The target is an HNH endonuclease from Clostridium.

Target sequence: MEQCKVCGKNLDIKVHDIIKRNQCSVMSQAPINKVCLCSKHSRYALDVRSKLYLQKKLFKLFSKKYYHKDEIEQLLRIDREDVDNLVRNLNWKKEGYENMEIIKTCMGGILYAK

Starting nanobody sequence: QVQLVESGGGLVQVGGSLRLSCVVSGSTSRGFDMGWYRQAPGKRREMVADISDTGSAYYAGSVKGRFTISRDNAKKTSYLQMNNVKPEDTGVYYCRLESLGDYWGQGTQVTVSS

The two are predicted to dock like this:
Amino acid sequence: MEQCKVCGKNLDIKVHDIIKRNQCSVMSQAPINKVCLCSKHSRYALDVRSKLYLQKKLFKLFSKKYYHKDEIEQLLRIDREDVDNLVRNLNWKKEGYENMEIIKTCMGGILYAK
Amino acid sequence: QVQLVESGGGLVQVGGSLRLSCVVSGSTSRGFDMGWYRQAPGKRREMVADISDTGSAYYAGSVKGRFTISRDNAKKTSYLQMNNVKPEDTGVYYCRLESLGDYWGQGTQVTVSS
């Protein structure tokens, strides 16, 4: 059941992207980037607290130092084409792509202050 | 509206065990991460354990292997099982519902005595 990520109520729910397509187009396909908000809390869609919320979830999701493409695909629940686009400008290492670089790219190139 | 109530705190001897509970009211717990934090006198509140909405658990290094976080969404409850407690575990323990609204309980005292 869909519920507001601010108050937990399930009335008048709309789904929003936290990171917008122009910030990171790949995130439009990632379920972790979706937030359900009731009409009372719709303003949270643009609020920095939503960005911090997503960033915190990404740190939890990418808790290892390095990830290969197949792992990124599974964790973000996006297809391989989207993974390729996400990492196209990231430095590749034998161990994989560095978690902090993945998270920063998902966040649109900026990590928000904690 | 949304309220979190901790219970299970008290006096416990070094090496002993204690189980804390946190009941959420005014919201579902489904879809939200839940956490336990603690604060010793004169120190900052610190994360102890965190459990994701899917059941993945994360621990502070100081409690890893001794504490276990769990959840029961049907009862809207988070649990912290504290085993082999040490004097440094003394403090006020707070539960957290990690929504965009970010709700905290009022705290329950845990005191570890020799």

Every structure and binding outcome here is computed, and none has been measured.

What happens when the nanobody takes T28Q and F32S in CDR1 and S99W in CDR3? Its Thr28 grazes target Gln3 and Gly8, Phe32 rests against target Lys5 and Gly8, and Ser99 hydrogen-bonds to the target's Val6 backbone.

Result: The combination is predicted to be highly damaging, and the starting sequence remains the working design. No reliable binding pose emerges, possibly because an aromatic contact disappears while bulk enters a tight spot.

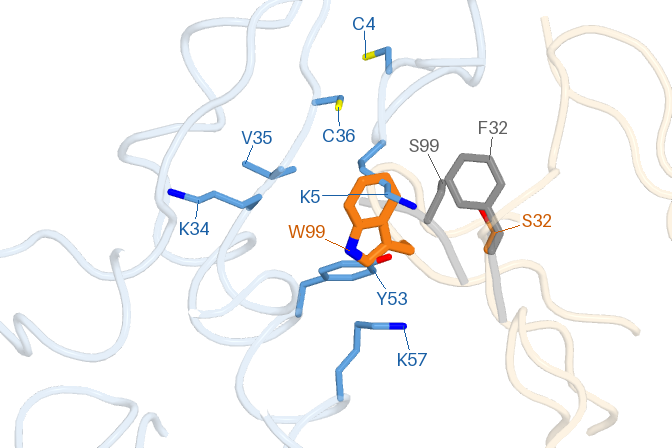
S99W and F32S are overlaid on the earlier pose near target Lys5 and Tyr53, with old side chains gray, new ones orange and target residues blue. Here and below, any dashes link polar atoms that lie close in one sampled model; the text counts only contacts that most of the models share.

How does S52F fare in CDR2, where the serine has no stable target contact?

Result: It is predicted to be damaging. The ring lies against target Lys57 and Lys60, but binder Ser99 loses its bond to target Val6, a possible cost.

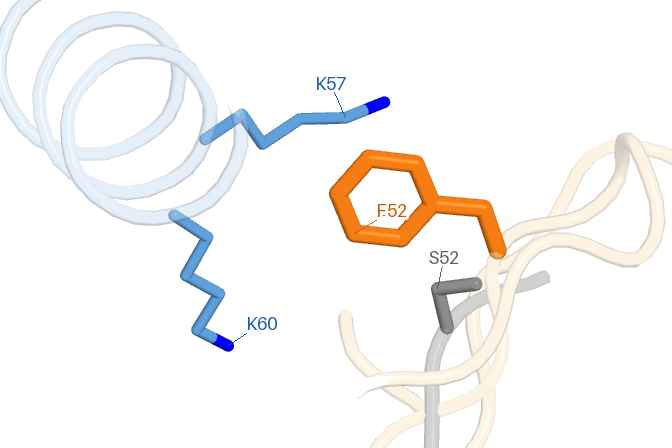
S52F is shown beside target Lys57 and Lys60.

What if S52F comes with T28S and Y58F? Binder Thr28 grazes target Gln3 and Gly8, while neither CDR2 residue makes steady contact.

Result: This mutant is predicted to be advantageous and becomes the working design. Binder Ser28 meets target Gln3, Phe52 meets target Lys57 and Lys60, and Phe58 meets target Lys60 and Leu61. Binder Ser27 also engages target Gly8. The two rings plausibly cover a nonpolar patch of leucine and lysine carbons, though no single mutation can be credited. Ser99's bond is lost again, so that loss alone cannot explain the previous result.

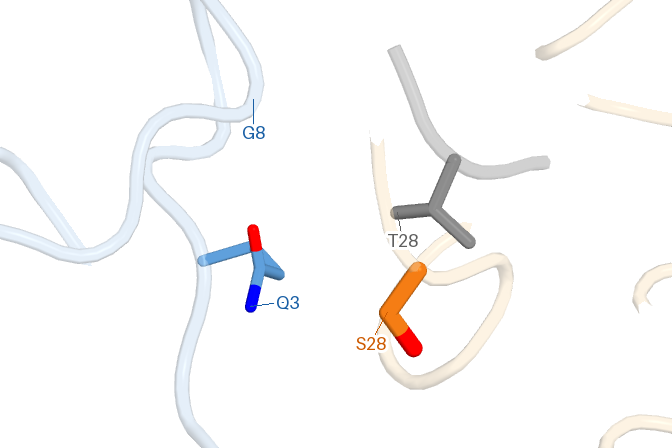
T28S is shown with target Gln3 and Gly8.

What do S28T, D53Y and Y103W do together? Binder Ser28 touches target Gln3, Asp53 has no steady partner, and CDR3's Tyr103 hydrogen-bonds to the target's Val6 backbone.

Result: They are predicted to be severely damaging. The threonine and new tyrosine form hydrogen bonds with target Gln3 and Pro31, respectively. The tryptophan lies against target Val6, Cys7 and Gly8 without the old hydrogen bond, suggesting that packing replaces it poorly.

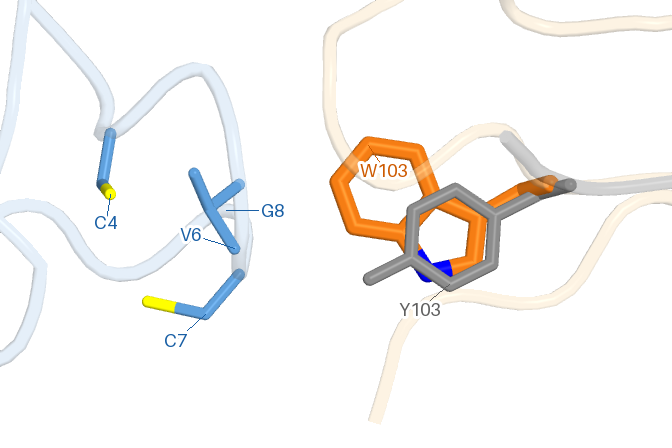
Y103W appears beside target Val6, Cys7 and Gly8.

What about D50W, F52W and Y103V? Binder Asp50 forms a salt bridge with target Lys60, Phe52 contacts target Lys57 and Lys60, and Tyr103 bonds to target Val6.

Result: The set is predicted to be highly damaging, leaving no dependable pose. Losing two polar contacts while crowding CDR2 with tryptophans may be responsible.

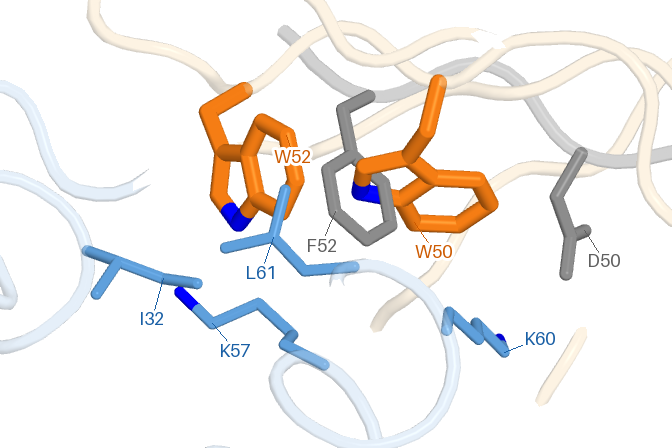
F52W and D50W are shown near target Lys57, Lys60 and Leu61.

What does S29L do at a CDR1 position without steady target contact?

Result: It is predicted to be advantageous and joins the working design. The leucine finds no steady partner either, and binder Ser27 loses its hydrogen bond to target Gly8. The contacts do not explain the gain.

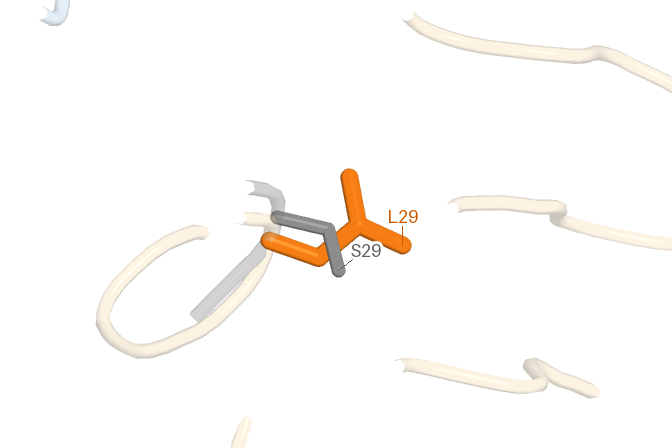
S29L is shown with no target residue close enough to draw.

How does S99N fare, replacing a serine that now rests against target Lys5?

Result: The mutation is predicted to be damaging. Asparagine hydrogen-bonds to the backbones of target Lys5 and Val6, but binder Ser27 leaves target Gly8. The new bonds may not repay the cost of stripping water from the amide.

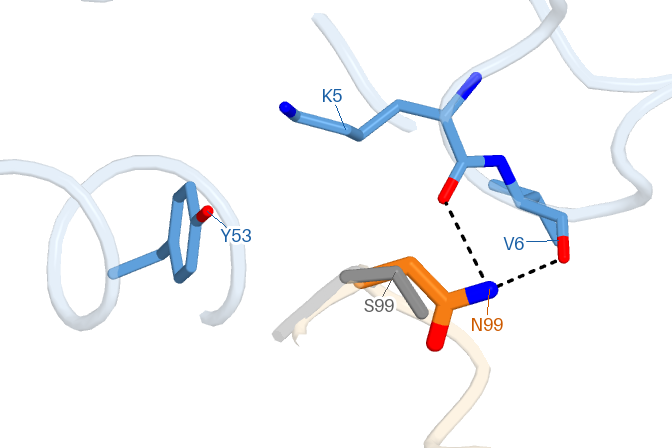
S99N appears with target Lys5, Val6 and Tyr53.

What follows from G31I, S56R and L100F? Binder Gly31 and Leu100 bond through their backbones to target Lys5, and the leucine sits among target Lys5, Val6, Tyr44, Ser50 and Tyr53. CDR2's Ser56 has no steady partner.

Result: Together they are predicted to be damaging. Phenylalanine reaches target Val35 and Leu37 but loses the backbone bond, isoleucine adds packing with target Gln3 and Lys5, and arginine grazes target Leu61 and Leu75. Extra bulk may unsettle the loops around Lys5.

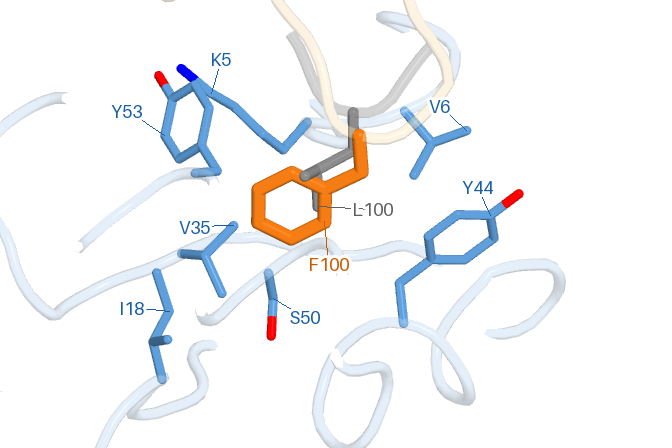
L100F is shown among target Lys5, Val6, Val35, Tyr44 and Tyr53.

And G31I alone, at the CDR1 glycine whose backbone bonds to target Lys5?

Result: This too is predicted to be damaging. The bond survives and isoleucine touches target Gln3 and Lys5, but binder Ser28 and Phe32 lose their packing against Gln3. A side chain here seems to displace its neighbours.

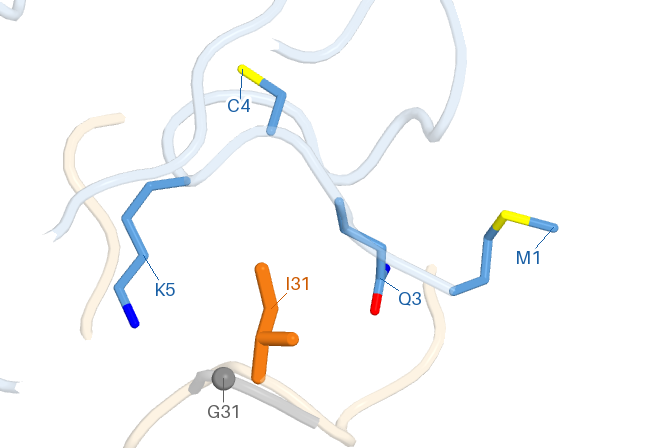
G31I appears beside target Gln3 and Lys5.

What if F32Y adds a hydroxyl to the ring lying against target Gln3 and Lys5?

Result: The addition is predicted to be damaging. Tyrosine keeps both contacts and bonds to the target's Cys4 backbone, while binder Ser27 and Ser28 lose their packing. Accommodating the hydroxyl may shift CDR1.

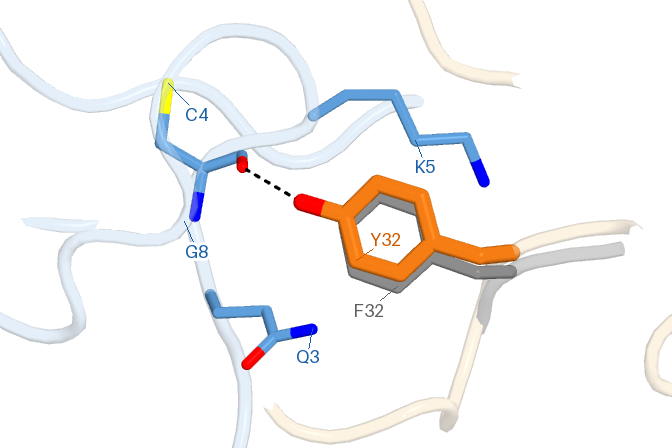
F32Y is shown with target Gln3, Cys4 and Lys5.

How do G31I, S56R and S99N combine? Binder Gly31 and Ser99 both contact target Lys5, while Ser56 has no steady partner.

Result: This mutant is predicted to be strongly damaging. Isoleucine's backbone bonds to target Gln3 instead, arginine meets target Leu61, and asparagine makes only glancing contacts. A looser hold on Lys5 from both loops is a plausible cause.

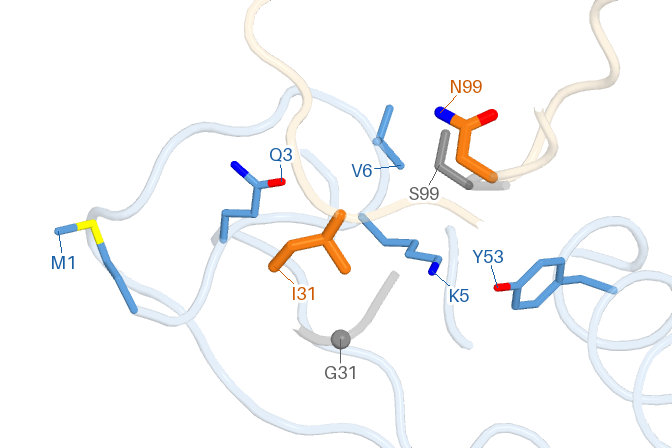
S99N and G31I appear near target Gln3, Lys5, Val6 and Tyr53.

What does G101F do in CDR3, where glycine just brushes target Lys5 and Val6?

Result: It is predicted to be damaging. The ring contacts target Val6, Tyr44 and Arg49, but the binder loses packing with target Gly8, Leu61 and Arg77, as though the bulk tilts it.

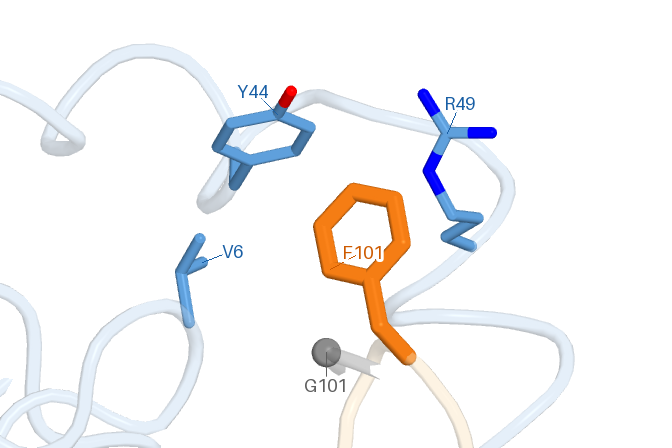
G101F is shown with target Val6, Tyr44 and Arg49.

What about T54D, F58W and L100Q? Binder Thr54 touches target Arg77, Phe58 covers target Lys60 and Leu61, and Leu100 occupies the pocket around target Val6, Tyr44 and Tyr53.

Result: The trio is predicted to be severely damaging, with no convincing pose. Polar glutamine in a largely nonpolar pocket is one suspect, though it is never tested alone.

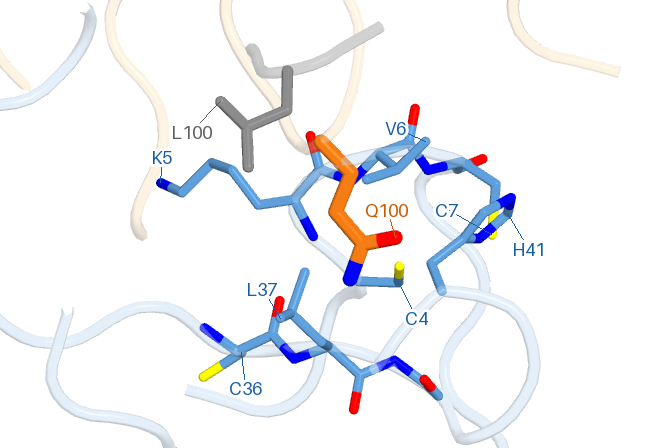
L100Q is overlaid on the earlier pose near target Lys5, Val6 and Leu37.

What happens with D33V, F58D and Y103N? Binder Asp33 pairs with target Lys57, Phe58 covers target Lys60 and Leu61, and Tyr103 bonds to target Val6.

Result: These mutations are predicted to be highly damaging. The binder cannot be placed reliably, perhaps because each loop gives up a contacting side chain.

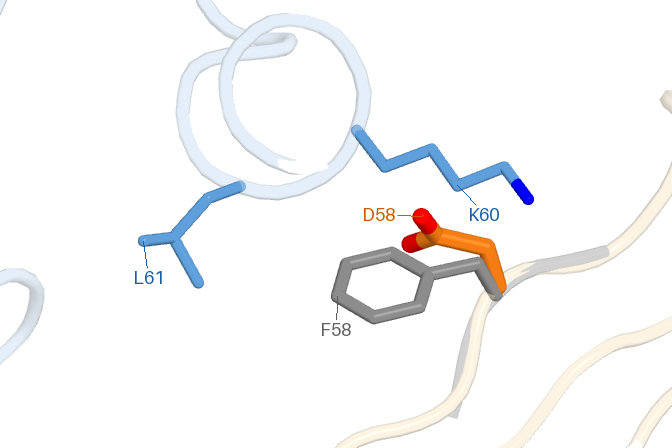
F58D is overlaid on the earlier pose beside target Lys60 and Leu61.

How does F58L fare, exchanging the ring against target Lys60 and Leu61 for a branched chain?

Result: The exchange is predicted to be damaging. Leucine keeps only Lys60, and neighbouring CDR2 packing with target Lys57 and Arg77 disappears. It may be too short to span the patch.

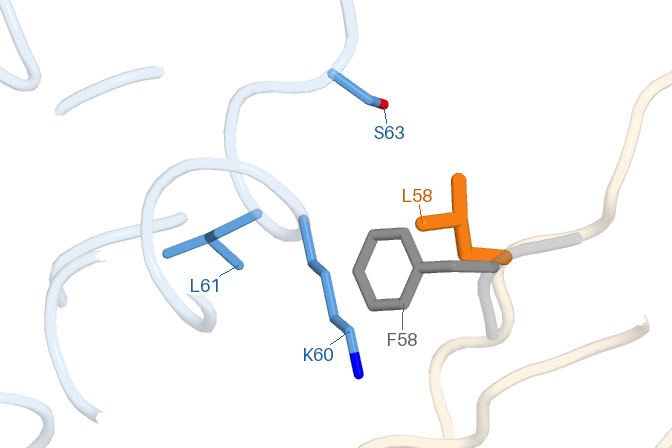
F58L appears with target Lys60 and Leu61.

What does G31P do where glycine's backbone bonds to target Lys5?

Result: Proline is predicted to be damaging. It keeps the bond and touches target Gln3, but binder Ser28 and Phe32 lose their packing there, as with isoleucine. Glycine's small size or flexibility probably matters.

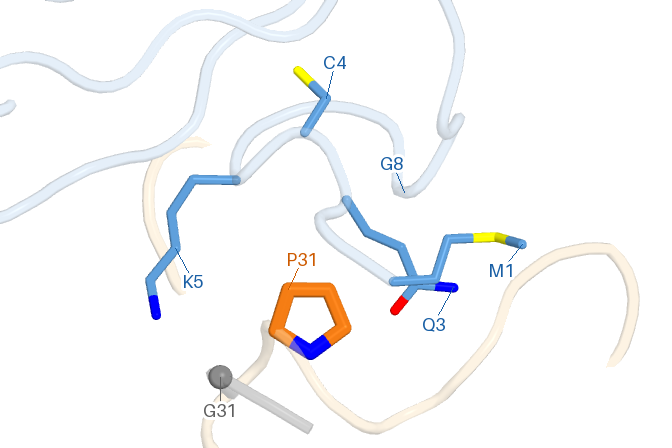
G31P is shown near target Gln3, Lys5 and Gly8.

What about S56R alone, replacing a CDR2 serine with no steady partner?

Result: It is predicted to be advantageous and enters the working design. Arginine only skims target Leu61 and Leu75, while binder Asp50 gains packing against target Lys60. The benefit may come indirectly, from better seating of CDR2.

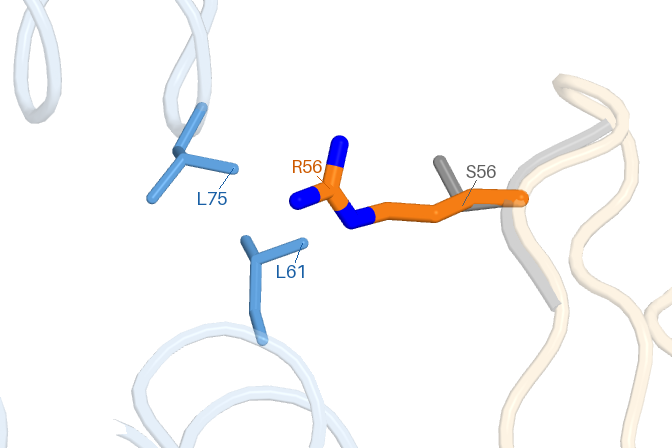
S56R appears beside target Leu61 and Leu75.

What do R30S, S99N and L100F do? Binder Arg30 brushes target Gln3, Ser99 now brushes target Lys5 and Tyr53, and Leu100 fills its pocket while bonding to Lys5.

Result: The combination is predicted to be strongly damaging. The new serine grazes target Met1 and Gln3, and asparagine bonds to target Lys5 and Val6. Phenylalanine again lacks the backbone bond, and binder Glu98 loses its bond to target Tyr53, suggesting a displaced CDR3.

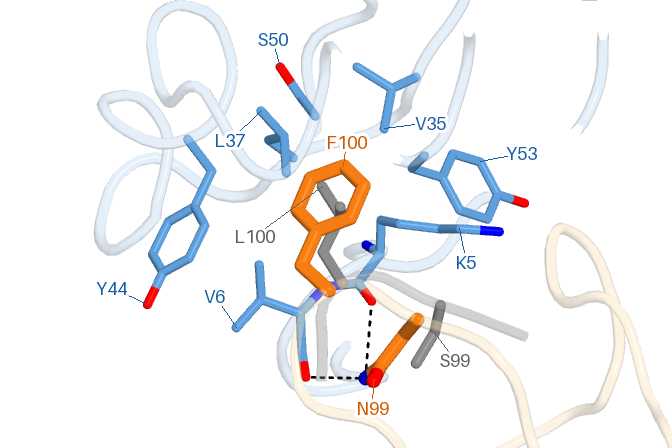
L100F and S99N are shown among target Lys5, Val6, Tyr44 and Tyr53.

How does S99N fare alone with binder Arg56 in place, where the serine lightly touches target Lys5 and Tyr53?

Result: Here it is predicted to be highly damaging. Asparagine contacts Lys5 and bonds to its backbone, but binder Asp50 loses its packing against target Lys60. These small changes do not explain so large a penalty.

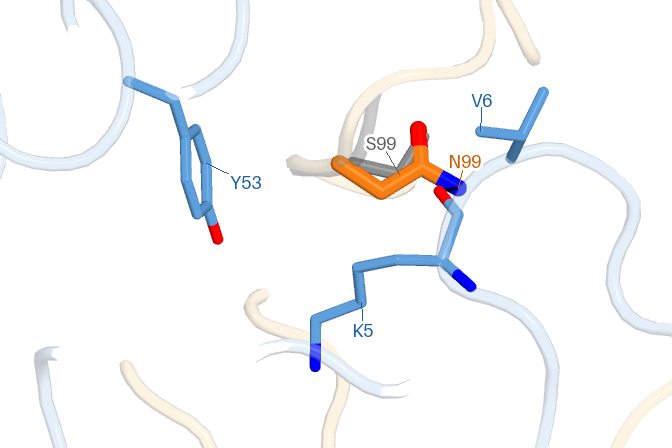
S99N appears beside target Lys5, Val6 and Tyr53.

The best design carries T28S, S29L, S52F, S56R and Y58F. Together they are predicted to be highly advantageous over the start, with a confidently modelled interface.

Final sequence: QVQLVESGGGLVQVGGSLRLSCVVSGSSLRGFDMGWYRQAPGKRREMVADIFDTGRAFYAGSVKGRFTISRDNAKKTSYLQMNNVKPEDTGVYYCRLESLGDYWGQGTQVTVSS

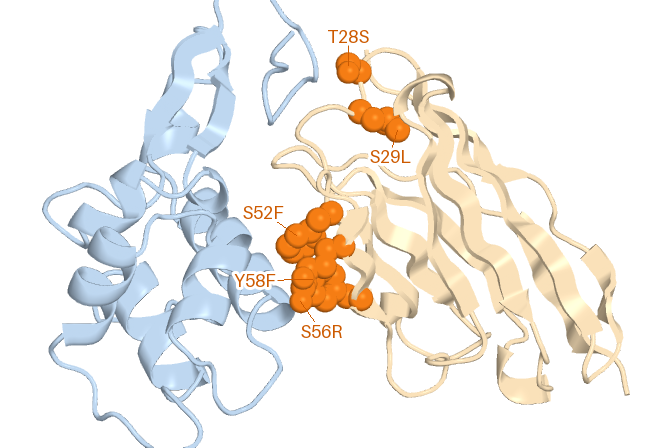
The final complex shows the target in pale blue and the binder in pale orange, with changed side chains as orange spheres.

The predictions favor a binder that holds target Lys5 and Val6 through hydrogen bonds from Tyr103 and the backbones of Gly31 and Leu100, with that leucine nestled against target Tyr44 and Tyr53. In CDR1, they favor small residues at 27, 28 and 31 and phenylalanine at 32. Around target Lys57, Lys60 and Leu61, they favor acidic binder residues at 33 and 50 and phenylalanines at 52 and 58, a pair that helps in company with Ser28. Binder Leu29 and Arg56 help despite little direct contact. The models disfavor bulk at binder positions 31 and 101, tyrosine at 32, leucine at 58 and asparagine at 99. Replacing Asp33, Asp50, Leu100 or Tyr103 also fares poorly, though those changes are tried only in combinations.